The binder covers a patch of the bacterial endoribonuclease YoeB where nonpolar side chains on the strands lie between a tyrosine-bearing loop, the start of a helix near the N-terminus and an aromatic C-terminal tail. The structures here are computed, and every effect on binding comes from how a structure prediction model rates the interface, not from measurement.

Target sequence: MRLVWDPSAWEDYTHWQTIDRRVLKRVNTLIDSCLREPFAGIGKPEQLKYGAQGAWSRRITDEHRLVYLVDGDDLVILQARYHY

Starting design, a minibinder of 93 residues: MEILYYDDKDYEAEVIVDEDKKTAIMHIILKDKGITKKETLDIALSIYISTKIKLPSASYLERVEVIWRFKGESEGSSKKAIYYPGKLIKEIN

Here is the predicted structure of the unmutated complex.
């Protein structure tokens, strides 16, 4: 599976590189889990409600979510900061 | 200027994206009076994510105005929230 970054998600990721390396480590762990099993595993994976085109989320922290989509052979990271 | 339309069991929506200003206005009409404010903000998040999937320029938005009302109510009854994607969230005055 290829890892693909939405530009806004890449900005979220580089934000964590600068601001909080513990959060960055959590994000990396979640992405590794997604690449092995995109719909099961750590972070309480759940499908977004209301027709979000098959997008899923996993908990980074109470305030932050990893939002992603499986599109063919691609794992597309759509967001890695905030969830509101 | 790009315009996207959404029609779901629970809502209709129109998203107007100004690529030059990096802003968007999201108009939501809720089809069920039982939909709460929390659920409406969840709807807005889903629409925003869907918009980024369909329109690559939406990944660069800096400000999104979310305007919603219940179907059958006047436009004057609309409520509003503002989100700043990719930045620290600022409270709305």
């Amino acid at each position: 599976m290829r890892l693909v970054w939405d530009p806004s998600a890449w900005e979220d990721y580089t934000h964590w590189q600068t601001i909080d390396r513990r959060v960055l480590k959590r994000v990396n762990t979640l992405i590794d889990s997604c690449l092995r099993e995109p719909f099961a595993g750590i972070g309480k994976p759940e499908q977004l409600k209301y027709g979000a085109q098959g997008a899923w989320s996993r908990r980074i922290t109470d305030e932050h979510r990893l939002v992603y989509l499986v599109d063919g052979d691609d794992l597309v990271i759509l967001q890695a900061r905030y969830h509101y | 200027m790009e315009i996207l339309y959404y029609d779901d069991k629970d809502y209709e929506a129109e998203v107007i994206v100004d690529e030059d200003k990096k802003t968007a206005i999201m108009h939501i009409i809720l089809k069920d009076k039982g939909i709460t404010k929390k659920e409406t903000l969840d709807i807005a998040l889903s629409i925003y994510i869907s918009t980024k999937i369909k329109l690559p320029s939406a990944s660069y938005l800096e400000r999104v105005e979310v305007i919603w009302r219940f179907k059958g109510e006047s436009e004057g009854s609309s409520k509003k929230a503002i989100y700043y994607p990719g930045k620290l969230i600022k409270e709305i005055n």

At the start, the binder's first helix supplies most of the interface. Its D42, I43 and S46 gather around target Y50, while its I49, K52 and I53 reach the target's strands. From the binder's second helix, S59 and Y60 meet target D6 and P7. Each trial makes one edit to the working design, the best variant so far, and is judged against it.

Trial 1 makes Y48T, which is inferior by the score and is not kept. The tyrosine, on the binder's first helix, only grazes target Q79, yet with threonine the binder cannot be placed reliably. So light a contact hardly explains the result; the ring may support the binder's own fold, or the β-branched threonine may suit the helix poorly.

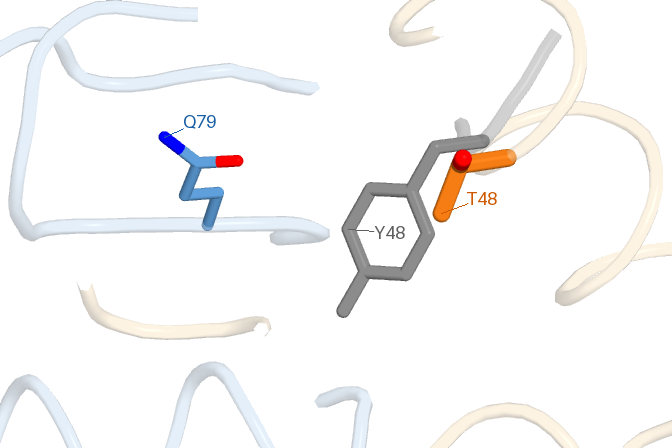
Y48T beside target Q79, with the old side chain in gray, the new one in orange and the target in blue. Each close-up shows one of several predicted models, with close polar atoms joined by dashes; only those that persist from model to model count as bonds in the text.

In trial 2, D10A has a strongly negative predicted effect, so the aspartate stays. It lies in a binder loop at the very edge of target Y50, and the alanine variant yields no trustworthy pose. Aspartate often steadies turns by hydrogen bonding to nearby backbone, which could matter more here than its faint contact with the target.

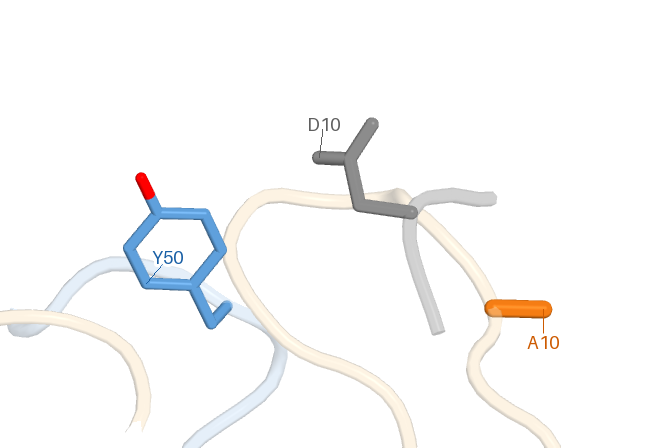
D10A near target Y50, with the variant overlaid on the earlier design's pose.

I53A, in trial 3, is inferior by the score and is dropped. From the binder's first helix, the isoleucine rests against target Q53, L69 and L78. With alanine the placement of the binder becomes uncertain, plausibly because a methyl group is too small to cover the two leucines.

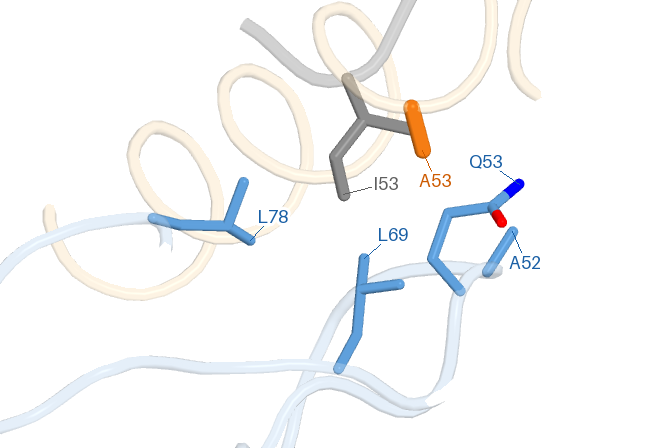
I53A with target A52, Q53, L69 and L78.

Trial 4 brings L45F, and the predicted effect is strongly positive. Leucine at this first-helix position only brushes target Q79 and H83, whereas phenylalanine settles against target V67, Q79 and Y84. The larger, flat ring appears to fill space between the strands and the tail that leucine leaves open. F45 enters the working design.

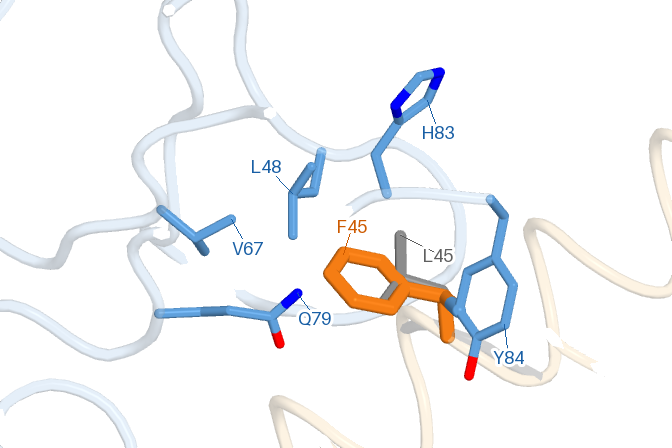
L45F among target L48, V67, Q79, H83 and Y84.

With F45Y in trial 5, the score is essentially unchanged, and phenylalanine remains. Tyrosine still lies against target Q79 and Y84 and adds a hydrogen bond to Q79, but neither it nor binder I49 now engages target V67. The polar gain may simply offset the lost nonpolar contact.

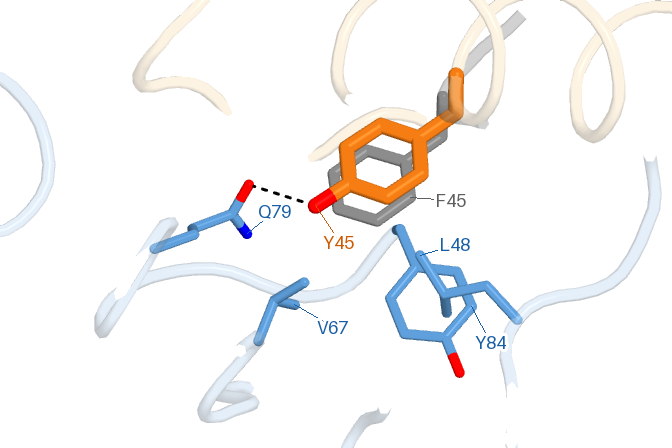
F45Y with target L48, V67, Q79 and Y84.

Trial 6 tests K38Y, which is inferior by the score and is set aside. The lysine, on the binder's first helix, skims target Y84. Tyrosine finds no consistent partner on the target, although binder F45 picks up target H83. These small changes give no clear reason for the decline.

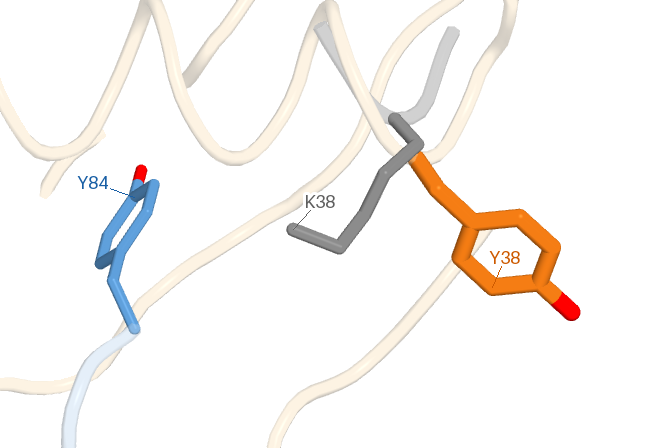
K38Y beside target Y84.

For D8L, in trial 7, the predicted effect is positive. Aspartate on the binder's first strand scarcely reaches target G51, while leucine sits against target A52, a natural partner for a nonpolar side chain. Binder Y6 also gains contact with A52, binder D10 closes on target Y50, and the hydrogen bond from binder S50 moves from the backbone of target G51 to that of A52. The target loop seems better enclosed as a whole, and L8 is carried forward.

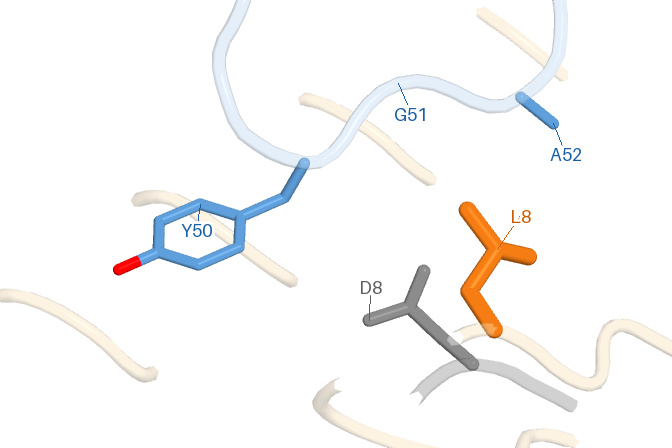
D8L next to target Y50, G51 and A52.

Trial 8, L88Y, comes out level with the working design, which keeps its leucine. That binder loop residue leans on target Y82, whereas tyrosine holds no stable contact. Elsewhere, binder F45 gains target H83, binder I49 gains target Q79, and the backbone of binder G86 hydrogen bonds to target R81, perhaps making up for the loss.

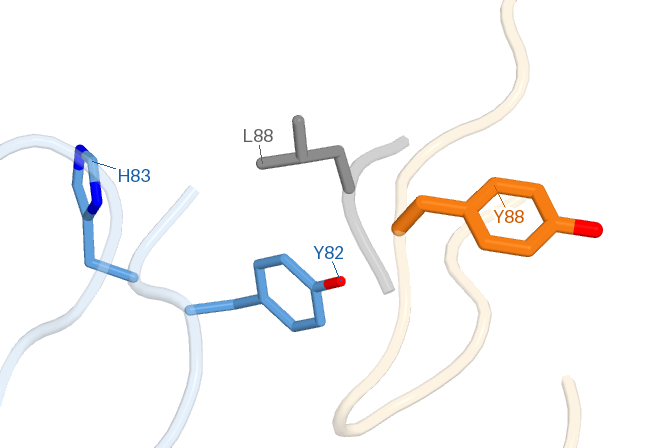
L88Y with target Y82 and H83.

In trial 9, F45I is far inferior by the score and is rejected. Where the ring spans target V67, Q79 and Y84, isoleucine retains only Y84. Binder S50 also loses a hydrogen bond to target Q53, while binder K52 gains a salt bridge with target D6. Taken with the leucine and tyrosine variants, this suggests that the site favors the reach and shape of an aromatic ring over hydrophobicity alone.

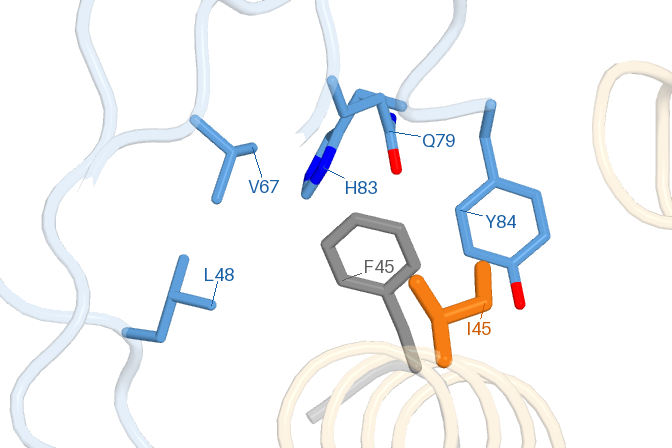
F45I among target L48, V67, Q79, H83 and Y84.

I43W follows in trial 10, with a large negative predicted effect, and isoleucine stays. Both side chains contact target Y50 from the binder's first helix, so the contacts do not account for the difference. One possibility is that the bulky indole fits poorly among the binder residues around that tyrosine.

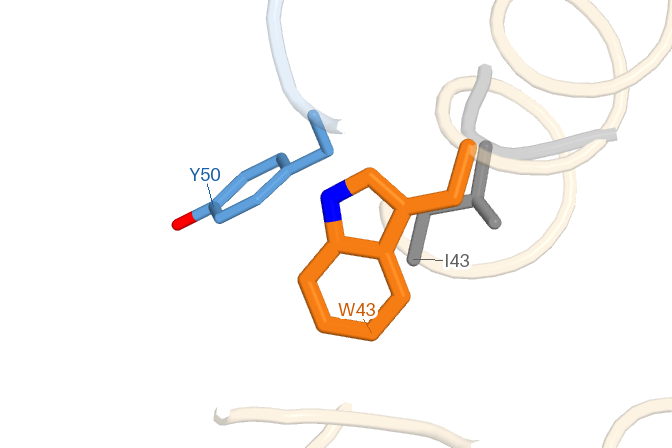
I43W against target Y50.

Trial 11 makes S46Y, which is markedly inferior by the score and is not adopted. The first-helix serine lies against target Y50; tyrosine keeps that contact and adds target L48, and binder K52 forms a salt bridge with target D6. However, binder I49 loses target L48 and V67, and binder Y6 loses target A52. A large ring here probably wins its own contact by displacing its neighbors.

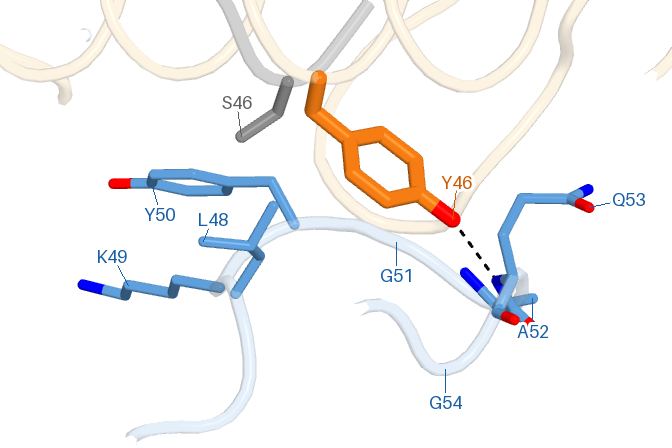
S46Y along target L48, K49, Y50, G51, A52, Q53 and G54.

The predicted effect of I43F, in trial 12, is strongly negative, leaving the working design as it is. Phenylalanine meets target Y50 as isoleucine does, but binder Y6 and L8 let go of target A52, and binder D10 of target Y50. Binder S46, I49 and S50 form new contacts with the same target loop, evidently without compensating. As with tryptophan, a ring at this position seems too bulky for the fit around Y50.

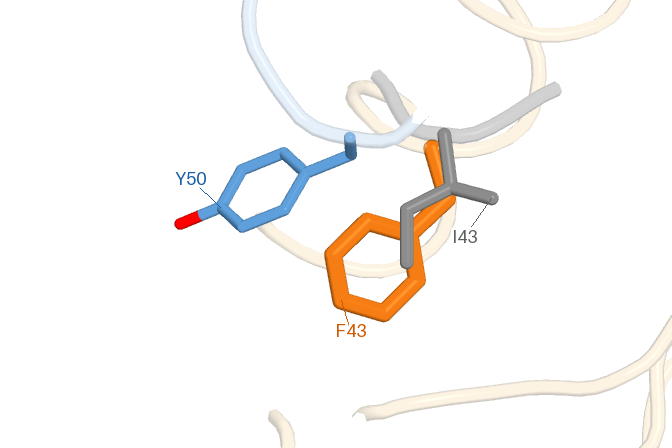
I43F against target Y50.

In trial 13, D42I proves far inferior by the score and is discarded. Either residue touches target Y50 from the first helix, but with isoleucine the binder shifts on the target. Binder Y6 leaves target A52, and binder S50 loses its hydrogen bonds to target Q53 and the A52 backbone. The aspartate may help set the helix's position in a way that a branched nonpolar residue cannot.

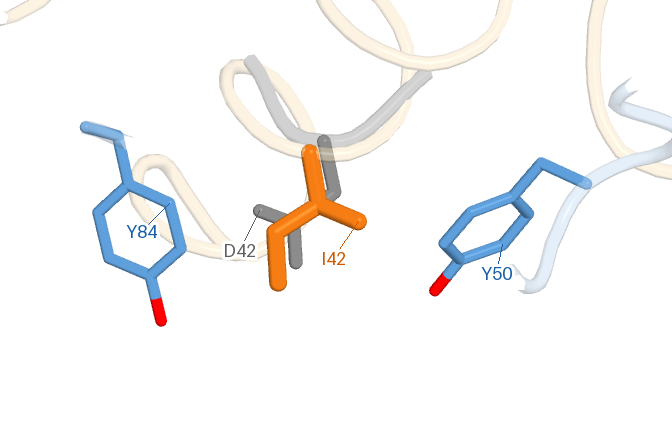
D42I with target Y50 and Y84.

Trial 14 introduces S50D, which is superior by the score. Serine, on the binder's first helix, hydrogen bonds to target Q53 and the backbone of A52. Aspartate nestles against target G51, A52 and Q53 and bonds to the backbone of both A52 and Q53, though binder Y6 loses its contact with A52. A carboxylate is well suited to accepting hydrogen bonds from consecutive backbone NH groups, which may explain the gain. D50 joins the working design.

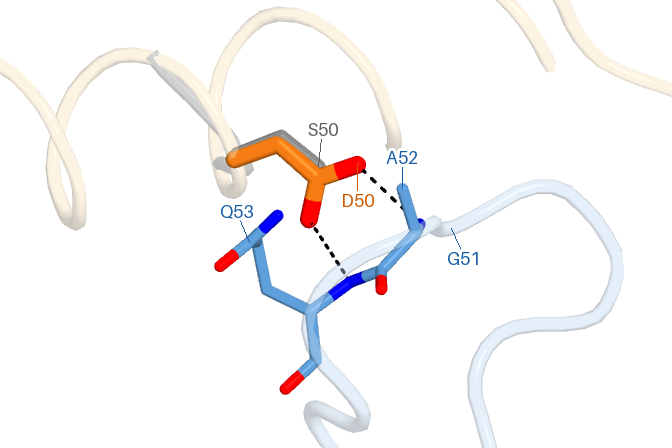
S50D beside target G51, A52 and Q53.

Y11K, in trial 15, has a negative predicted effect and is not retained. Tyrosine on the binder's second strand both lies against target Y50 and hydrogen bonds to its backbone. Lysine preserves only the hydrogen bond, and binder D10 also loses Y50, so the ring's packing appears to contribute in its own right.

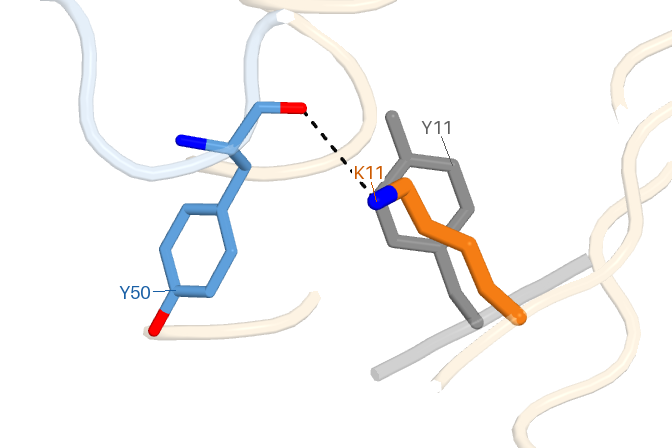
Y11K near target Y50.

Trial 16 tests D10V, and the variant is much inferior by the score, so D10 stays. The loop aspartate by now rests on target Y50, while valine makes no lasting contact. Binder L8 also loses target A52, and binder Y11 and D50 lose their bonds to the backbone of target Y50 and Q53, respectively. Together with the alanine result, this suggests that aspartate shapes a loop that positions its neighbors.

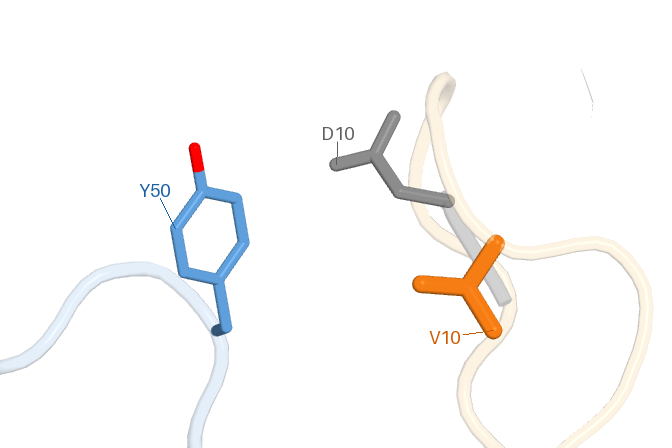
D10V near target Y50.

For D50A in trial 17, the predicted effect is negative, and the working design keeps aspartate. Alanine only just reaches target A52 and Q53, and its side chain cannot hydrogen bond to their backbone. With both serine and alanine ranking below aspartate, the carboxylate looks like the useful feature.

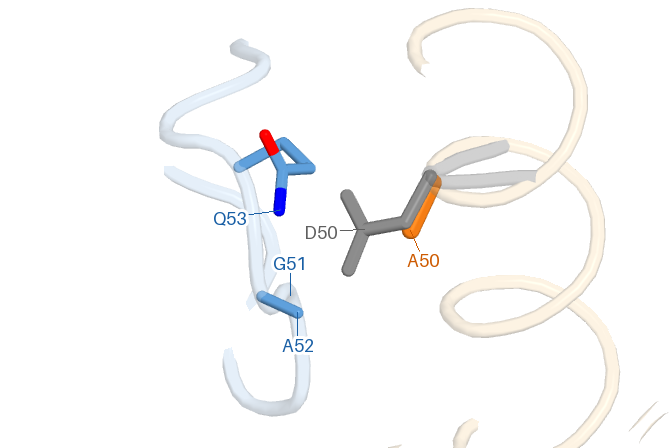
D50A beside target G51, A52 and Q53.

In trial 18, K52Q is far inferior by the score and is left out. From the binder's first helix, lysine hydrogen bonds to target S8 and the backbone of target L78, linking a helix and a strand. The glutamine variant has no dependable pose. Being shorter and uncharged, glutamine presumably cannot make the same bridge.

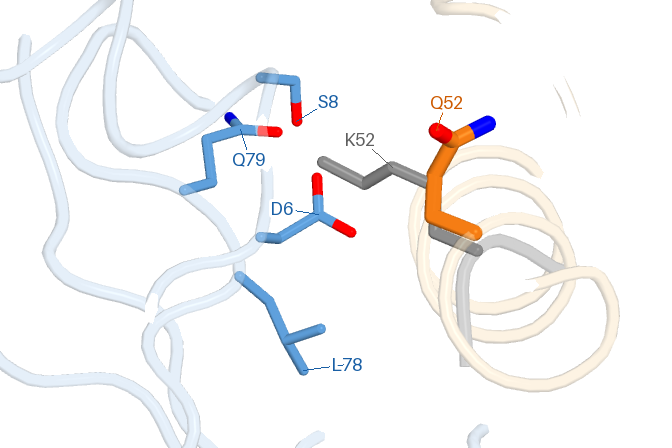
K52Q with target D6, S8, L78 and Q79, the variant overlaid on the earlier design's pose.

Trial 19 makes Y60N, whose predicted effect is negative, and tyrosine is kept. On the binder's second helix it covers target P7, whereas asparagine has no persistent contact with the target. Aromatic rings pair well with proline, and a small amide likely offers too little surface to substitute.

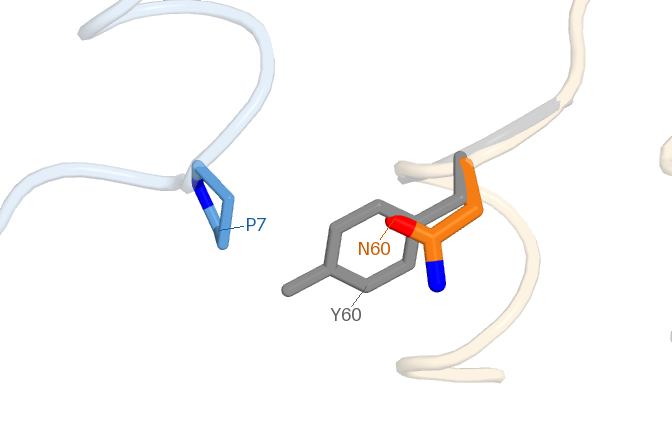
Y60N next to target P7.

The best design overall is the working design from trial 14, which carries D8L, L45F and S50D. It is far superior to the start by the score, and its interface is predicted with confidence.

Final sequence: MEILYYDLKDYEAEVIVDEDKKTAIMHIILKDKGITKKETLDIAFSIYIDTKIKLPSASYLERVEVIWRFKGESEGSSKKAIYYPGKLIKEIN

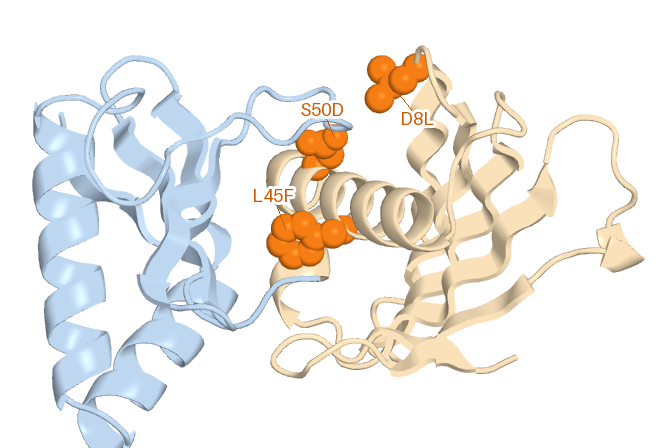
The whole final complex, with the target in pale blue, the binder in pale orange and the side chains changed by D8L, L45F and S50D as orange spheres.

Against this surface, the predictions favor a helix that combines nonpolar packing with a few well-placed polar groups. Binder position 45 does best with an aromatic ring: phenylalanine reaches target L48, V67, Q79 and Y84, tyrosine ranks about equally, and leucine and isoleucine fall far behind. Position 53 favors a substantial nonpolar side chain over target L69 and L78. The preferred polar groups are aspartate at 50, bonded to the backbone of target A52 and Q53, and lysine at 52, bridging target S8 and L78.

Around target Y50 and A52, the predictions favor a close-fitting rim of binder residues: leucine at 8, aspartate at 10 and 42, tyrosine at 11, isoleucine at 43 and a small serine at 46. Farther out, they prefer tyrosine at 60 for target P7, and they support keeping binder Y48 and K38 despite their slight contacts. The changes to avoid for predicted binding are bulky rings at 43 or 46, nonpolar replacements for the aspartates at 10, 42 and 50, and shorter side chains at 52, 53 or 60.